Q: An arginine on one strand of the target, an HTH LytTR-type domain-containing protein from Lachnospiraceae, meets all three binding loops of a nanobody.

The target sequence is MGQVTLTFVEGEAALEPDEILYIETCRHKNIFHTKERTYSIYRKMDEIEALMEGMEFLRCHQSFLVNMRYIRKISSYVMTLTTGQELSVPKARYREVKRRYAEYLERDKR

The starting nanobody is QLQLVETGGGLVKPGGSLRLSCVVSGFRFRFSYLAWVRQAPGKELEWVSDIVVFLGPPYYADSVKGRFTISTDNAKNTLYLQMSSLKPEDTAVYYCARGRGPGLEGYDYWGQGTQVTVSS

A model of the two together, with the target as the first chain:
Amino acid sequence: MGQVTLTFVEGEAALEPDEILYIETCRHKNIFHTKERTYSIYRKMDEIEALMEGMEFLRCHQSFLVNMRYIRKISSYVMTLTTGQELSVPKARYREVKRRYAEYLERDKR
Amino acid sequence: QLQLVETGGGLVKPGGSLRLSCVVSGFRFRFSYLAWVRQAPGKELEWVSDIVVFLGPPYYADSVKGRFTISTDNAKNTLYLQMSSLKPEDTAVYYCARGRGPGLEGYDYWGQGTQVTVSS
């Protein structure tokens, strides 16, 4: 329900959480990937992760923060998104990443 | 009020075609994780196909690949399942479902289902 309103390099934008597929660190900035375009911001990934708390995003890699809605599969240290894209999951994070995703899937909405 | 309403079921001969519709309301259609799930008589629920609206791509169970096509019409808030080359083993109640991710345990809202019977 809540929008994320931030000042991106491209200008101020309000994004619905379900529009954001994942966020990746690239060089000196973080890129919000949506279906239609990208938005870039110079804030640190840890700050972005804190801002996205409660919106069901998962930090699977120091460089990736992923919307759990769009995870298709996690297997063999790889996270596959519903788009077919594959993101690496480091061995040190793998057990926790799988636990977090399993908990997300088990939440009862009924 | 969240609702998913399936229509389009019926009796069809082997080799025939049928298109199921699922009209949704009460939630944002765009970026929804929507699925078709079926239950044959005396059998467990079987995932058939799913899609994230606008994001795609569609995914299919091996048993229906090449015969069934999932699609959406955003203007009508409608999910479709085009079924072709139908076989008696496709006989089932077909449900439309919304989910949090792949797998039956992730589906949080279900329609009432529509019966598909494939018989001579």
């Amino acid at each position: 329900m809540g929008q994320v309103t931030l000042t991106f390099v491209e200008g101020e934008a309000a994004l619905e959480p379900d529009e954001i597929l994942y966020i990746e660190t690239c060089r000196h900035k973080n890129i919000f990937h949506t279906k239609e375009r990208t938005y870039s911001i110079y804030r640190k990934m840890d700050e972005i992760e804190a801002l996205m708390e409660g919106m069901e995003f998962l930090r699977c890699h120091q460089s990736f923060l992923v919307n759990m809605r769009y995870i298709r599969k996690i297997s063999s240290y790889v996270m596959t998104l519903t788009t077919g894209q594959e993101l690496s999951v480091p061995k040190a994070r793998y057990r926790e990443v799988k636990r977090r995703y399993a908990e997300y899937l088990e939440r009862d909405k009924r | 009020q969240l609702q998913l309403v399936e229509t389009g079921g019926g009796l069809v001969k082997p080799g025939g075609s049928l298109r199921l519709s699922c009209v949704v309301s009460g939630f944002r259609f765009r970026f929804s994780y929507l699925a078709w799930v079926r239950q044959a008589p005396g059998k467990e629920l079987e995932w058939v196909s799913d899609i994230v609206v606008f994001l795609g791509p569609p995914y299919y169970a091996d048993s229906v690949k090449g015969r069934f096509t999932i699609s959406t019409d955003n203007a009508k808030n409608t999910l479709y399942l085009q079924m072709s080359s139908l076989k008696p083993e496709d006989t089932a109640v077909y449900y439309c479902a919304r989910g949090r991710g792949p797998g039956l345990e992730g589906y949080d809202y279900w329609g009432q289902g529509t019966q598909v019977t494939v018989s001579s």

How do they fit together?

A: That arginine, Arg72, contacts the binder's Tyr33 in CDR1, Asp50 in CDR2 and Pro102 in CDR3, numbering sequentially along each chain rather than by an antibody scheme. CDR1 also faces the target's acidic Asp18 and Glu19, CDR2 covers its Tyr70, and CDR3 reaches its helix around Tyr104. All structures and outcomes here are computed, not measured.

Q: What does alanine in place of the binder's Glu105 do?

A: It underperforms the start in silico by a wide margin. This CDR3 glutamate only grazes target Leu105 and Glu106, yet with alanine the binder has no reliable placement. Such light contacts do not explain the loss.

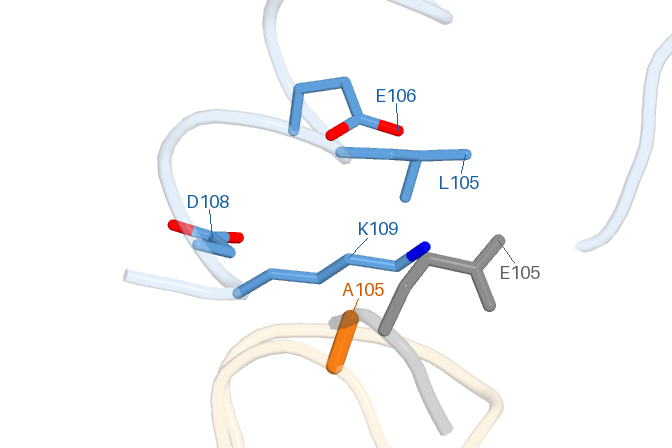
Alanine in place of binder Glu105 near target Leu105 and Glu106, with the old side chain gray, the new orange and target residues blue. The close-ups each come from a single predicted structure, whose polar contacts are dashed; the discussion ignores those that don't recur across predictions.

Q: And serine in place of its neighbor, Gly106?

A: That is predicted to bind better and becomes the best design so far. Glycine brushes target Leu105, serine also brushes target Lys109, and binder Tyr59 gains packing against target Thr82. Replacing a flexible glycine may steady CDR3.

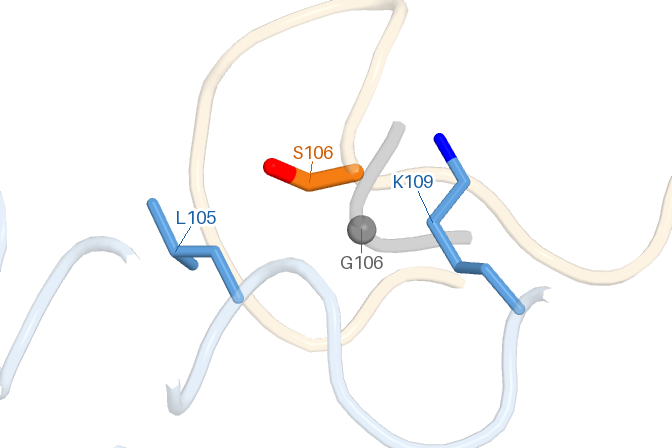
Serine in place of binder Gly106, beside target Leu105 and Lys109.

Q: What about methionine in place of binder Ser32, with phenylalanine in place of Tyr59?

A: The pair is computed to be unfavorable. Neither residue at CDR1 position 32 keeps in contact with the target. In CDR2, phenylalanine still rests on target Arg72 but loses tyrosine's packing on target Thr82 and hydrogen bond to its backbone. The missing hydroxyl is a plausible cause, though the trial does not isolate it.

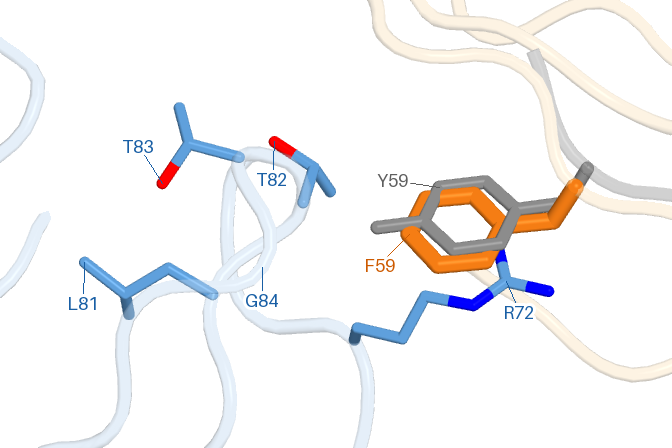
Phenylalanine in place of binder Tyr59, near target Arg72 and Thr82.

Q: In CDR1, how do leucine in place of Arg30 and asparagine in place of Phe31 fare?

A: Predicted binding is far worse. Arg30's salt bridge to target Glu36 disappears, as does Phe31's ring, which lies against target Asp18, Glu19 and Tyr70. Asparagine makes hydrogen bonds with target Asp18 and Arg69, but these apparently cannot offset the combined losses.

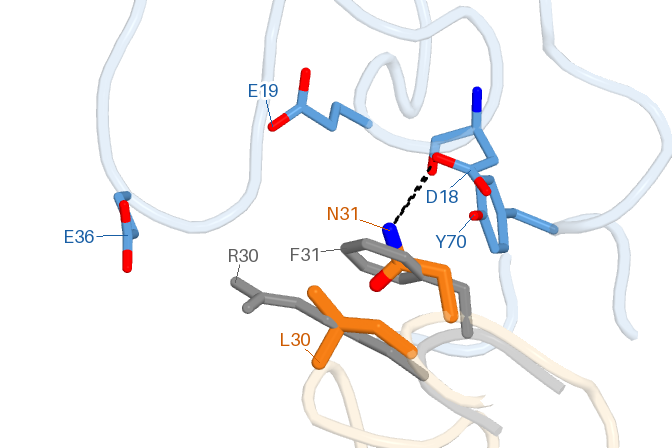
Leucine and asparagine in place of binder Arg30 and Phe31, with target Asp18, Glu19, Glu36 and Tyr70.

Q: What happens with glutamine in place of binder Asp50?

A: It underperforms badly in silico. Aspartate forms a salt bridge with target Arg72, whereas the glutamine variant has no dependable pose. Glutamine is neutral and longer, so charge, fit or both may matter.

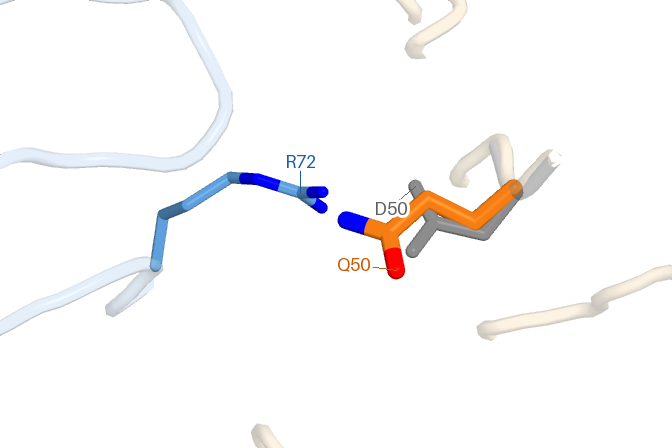
Glutamine in place of binder Asp50, overlaid on the earlier design's pose beside target Arg72.

Q: And tyrosine in place of Phe54, in CDR2?

A: This outperforms the best design so far in silico and is carried forward with Ser106. The ring still lies against target Lys35 and Glu36, and tyrosine adds a hydrogen bond to the latter, although binder Tyr59 loses its packing on target Thr82. A hydroxyl seems to suit this polar edge.

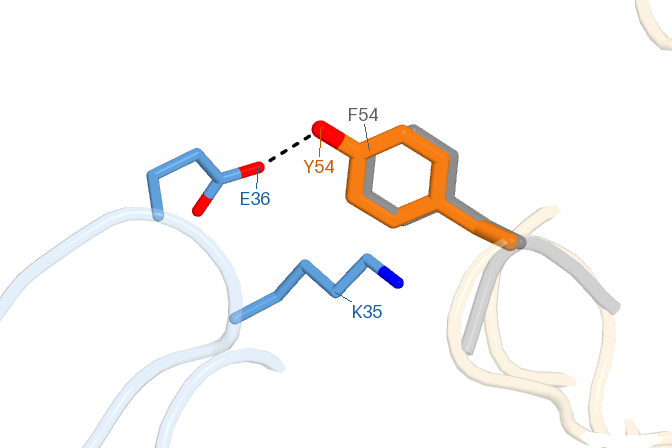
Tyrosine in place of binder Phe54, with target Lys35 and Glu36.

Q: What does isoleucine in place of Arg100 do in CDR3?

A: It is computed to be strongly unfavorable. Arginine lies along target Tyr104 and Arg107 and hydrogen-bonds with that tyrosine, while isoleucine leaves the pose uncertain. A short, branched side chain probably cannot follow the helix in the same way.

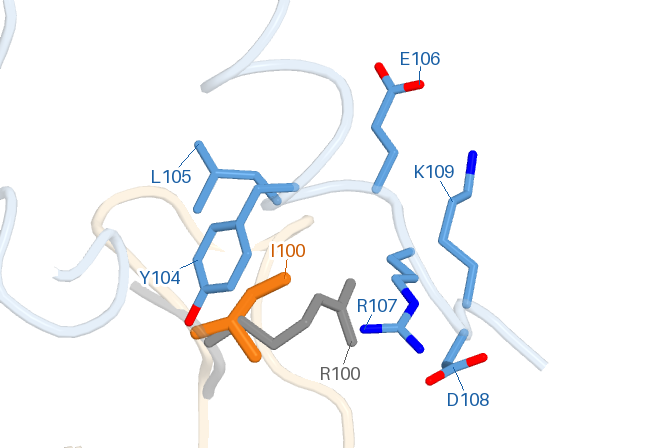
Isoleucine in place of binder Arg100, overlaid on the earlier pose near target Tyr104 and Arg107.

Q: How about glutamate in place of Arg28, in CDR1?

A: The variant is predicted to bind far worse. Arginine forms a salt bridge with target Asp18; glutamate holds no lasting contact, and the bridge from binder Arg30 to target Glu36 also goes. The acidic patch likely repels the reversed charge.

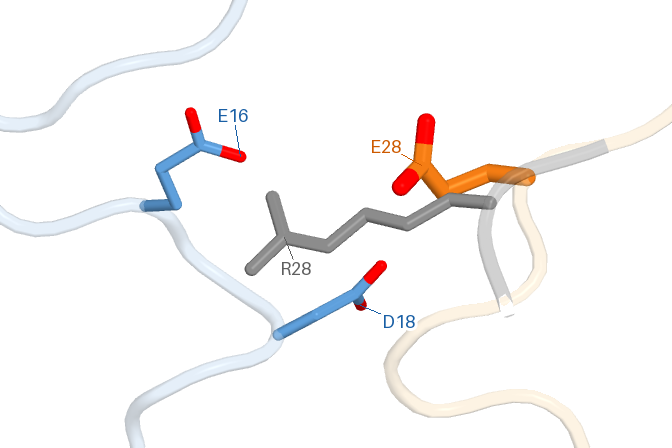
Glutamate in place of binder Arg28, near target Glu16 and Asp18.

Q: What comes of lysine in place of binder Pro57, with serine in place of the binder's Asp108?

A: Together they are computed to be favorable, and both join the best design so far. In CDR2, lysine keeps proline's packing on target Thr83 and adds a hydrogen bond to its backbone. In CDR3, serine skims target Asp108 and Lys109, where aspartate has no steady contact. Binder Arg30 switches from target Glu36 to Glu16 and Glu19, and binder Tyr54 loses its bond to target Glu36. A more positive binder may suit this acidic site, but neither edit can be credited alone.

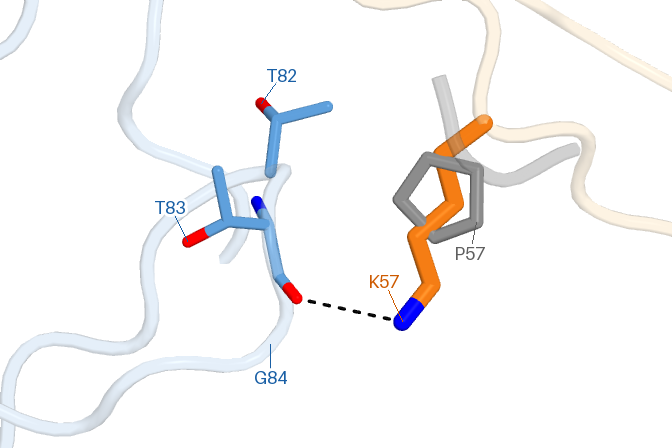
Lysine in place of binder Pro57, beside target Thr82, Thr83 and Gly84.

Q: And glutamate in place of binder Phe31, with tryptophan in place of Glu105?

A: That combination underperforms severely in silico. Phenylalanine contacts target Glu16, Asp18, Glu19 and Arg69, whereas glutamate keeps only Asp18, bringing like charges together. Tryptophan preserves Glu105's backbone hydrogen bond to target Lys109. The contacts point toward position 31, though either edit could contribute.

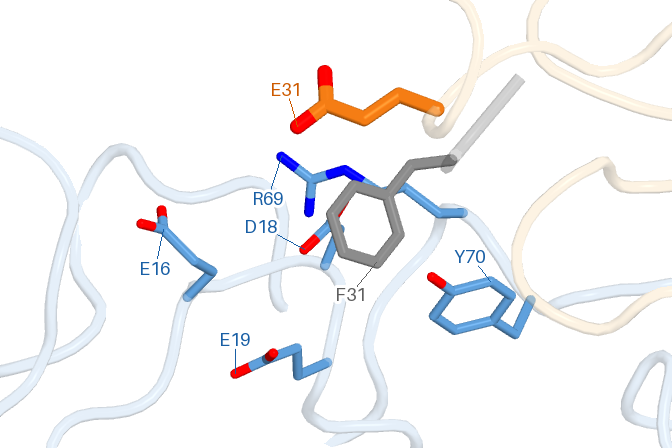
Glutamate in place of binder Phe31, with target Glu16, Asp18, Glu19 and Arg69.

Q: What about threonine in place of binder Asp50 and serine in place of Arg100?

A: Binding is predicted to be much worse, and no trustworthy pose emerges. In the best design so far, Asp50 pairs with target Arg72, and Arg100 with target Glu56 and Asp108. Small neutral side chains can replace neither set of salt bridges, although each edit's share of the loss is unknown.

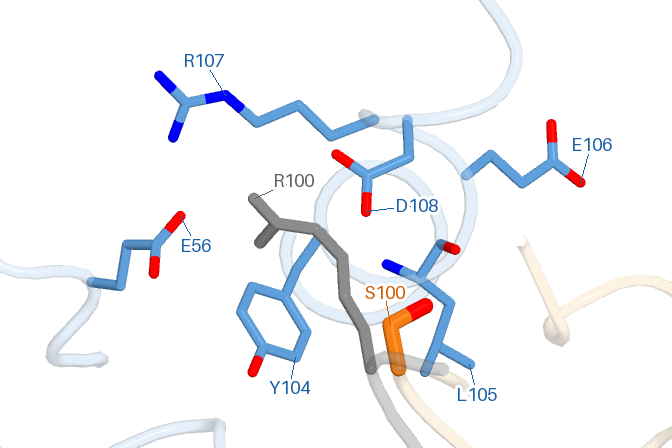
Serine in place of binder Arg100, overlaid on the earlier pose near target Glu56, Tyr104 and Asp108.

Q: How does leucine in place of binder Arg100 compare with the best design so far?

A: It is predicted to bind worse. Leucine retains the backbone hydrogen bond to target Tyr104 and packing against target Tyr104 and Asp108, but loses both salt bridges and contact with target Leu105 and Arg107. It seems to supply only part of what arginine offers.

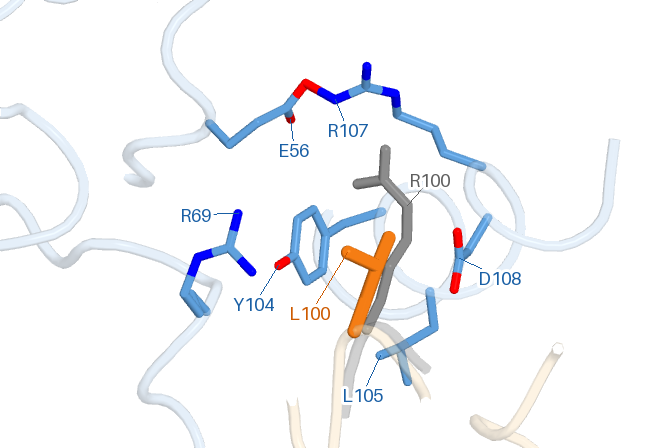
Leucine in place of binder Arg100, with target Glu56, Tyr104 and Asp108.

Q: And glutamate in place of binder Tyr59, with leucine in place of Gly101?

A: These are computed to be highly unfavorable, leaving the binder's placement unresolved. Tyrosine's ring on target Arg72 and its bond to target Thr82 are removed. Gly101, in CDR3, lightly touches target Tyr101 and Leu105 and may have little room for leucine. The two effects cannot be separated.

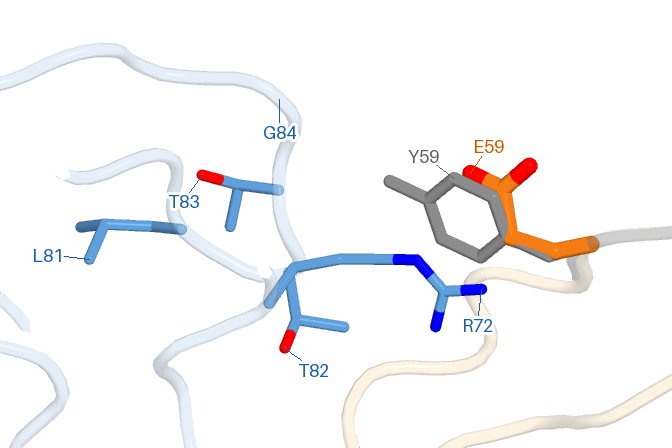
Glutamate in place of binder Tyr59, overlaid on the earlier pose near target Arg72 and Thr82.

Q: What does alanine in place of binder Ser106 do?

A: Predicted binding is about the same, so serine stays. Alanine packs against target Leu105, while serine just brushes it and target Lys109. The hydroxyl looks dispensable, consistent with a small side chain steadying the loop.

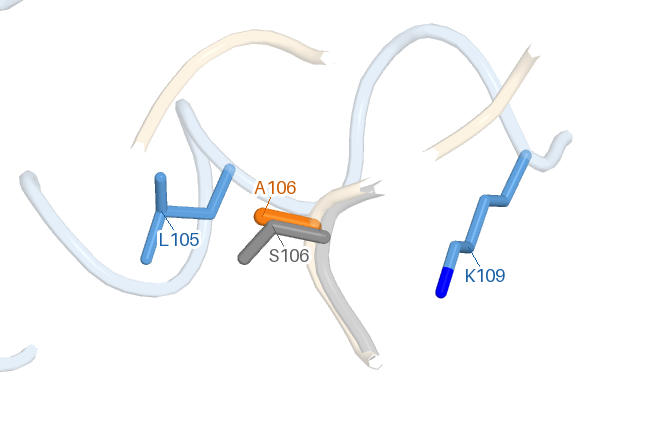
Alanine in place of binder Ser106, beside target Leu105 and Lys109.

Q: And glutamine in place of binder Tyr59?

A: This edit underperforms in silico. Glutamine still leans on target Arg72 but misses the backbone of target Thr82. Nearby, binder Leu55 loses packing on target Thr82 and Thr83, and binder Lys57 loses its hydrogen bond. Tyrosine's reach may help hold this stretch of CDR2 in position.

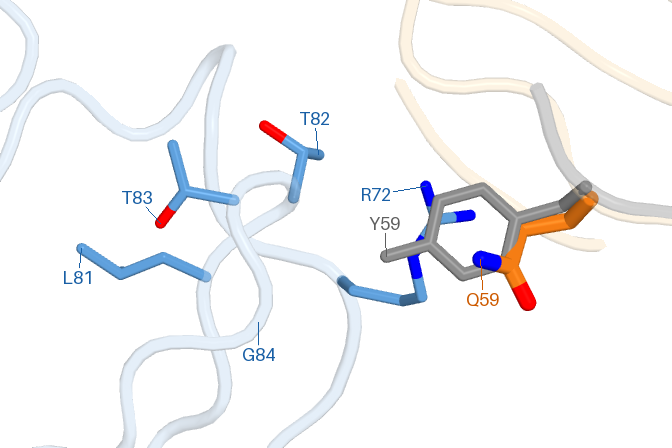
Glutamine in place of binder Tyr59, near target Arg72, Thr82 and Thr83.

Q: What follows from phenylalanine in place of binder Tyr54, with threonine in place of Gly101?

A: The result is predicted to bind far worse. Tyr54 now hydrogen-bonds to the backbones of target Glu19 and Lys35; phenylalanine loses these side-chain bonds and contact with target Leu21. Threonine gains a bond to target Arg72's backbone and packs against target Leu105, but binder Arg100 loses its backbone bond to target Tyr104. Both the missing hydroxyl and a shifted CDR3 could be responsible.

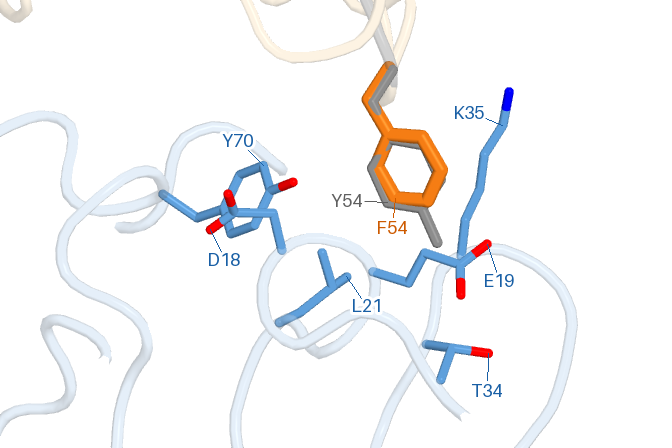
Phenylalanine in place of binder Tyr54, with target Glu19, Leu21 and Lys35.

Q: How about tyrosine in place of binder Asp50 and tryptophan in place of Pro102?

A: In silico, the pair underperforms heavily. Both original residues meet target Arg72, aspartate through charge and proline through packing, and the variant has no reliable pose. Two bulky rings may crowd that arginine while depriving it of its charge partner.

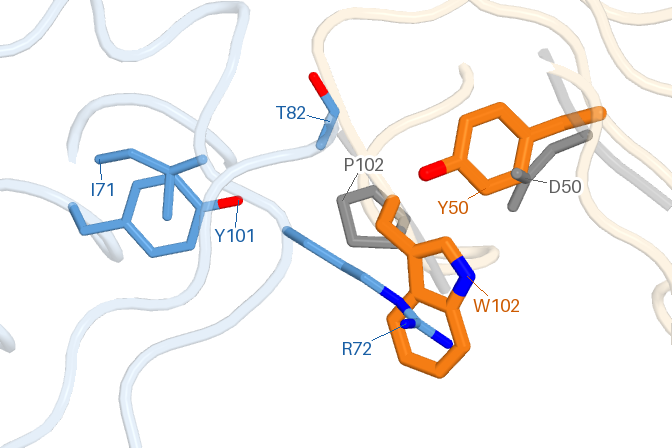
Tyrosine and tryptophan in place of binder Asp50 and Pro102, near target Ile71, Arg72 and Thr82.

Q: What does isoleucine in place of binder Arg100 do now that Lys57 and Ser108 are present?

A: It is again computed to be strongly unfavorable. Arginine's salt bridges and helix packing give way to an uncertain pose. Since leucine keeps a pose here, isoleucine's branching next to the backbone may be an added burden.

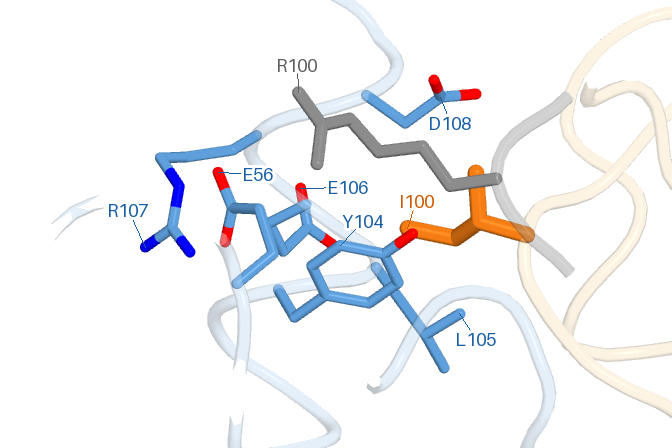
Isoleucine in place of binder Arg100, with target Glu56, Tyr104 and Asp108.

Q: Which design is best overall?

A: The one carrying Tyr54, Lys57, Ser106 and Ser108. It is predicted to bind far better than the start, with a confidently modelled interface.

Its sequence is QLQLVETGGGLVKPGGSLRLSCVVSGFRFRFSYLAWVRQAPGKELEWVSDIVVYLGKPYYADSVKGRFTISTDNAKNTLYLQMSSLKPEDTAVYYCARGRGPGLESYSYWGQGTQVTVSS

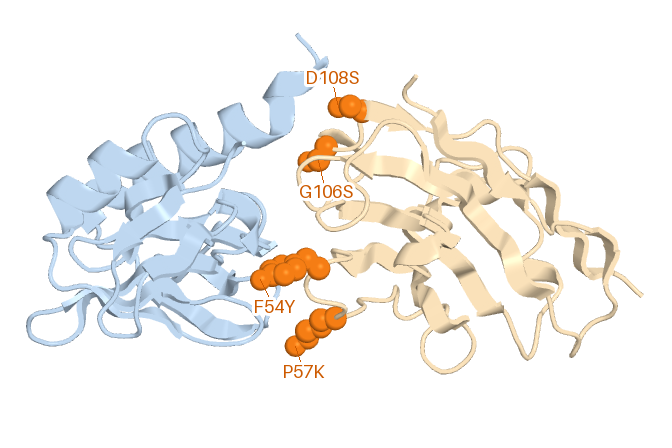
The whole final complex, with the target pale blue, the binder pale orange and side chains that differ from the start as orange spheres.

Q: What does this target want from a binder?

A: The predictions favor matching charges in three places. Target Arg72 takes the binder's Asp50, flanked by Tyr33, Tyr59 and Pro102. The target's Glu16, Asp18 and Glu19 suit binder arginines at 28 and 30, alongside Phe31's ring. The target's helix around Tyr104, together with its Glu56, suits the long, positive Arg100 of the binder.

In CDR2, they favor side chains that both pack and hydrogen-bond: tyrosines at 54 and 59, and possibly lysine at 57, whose gain comes paired with Ser108. At binder position 106, serine and alanine serve about equally.

They argue against neutralizing the binder's Asp50, shortening its Arg100, placing acids opposite the acidic patch, or trimming its Glu105 to alanine. Enlarging binder Gly101 or Pro102 also looks risky, though that evidence comes only from paired edits.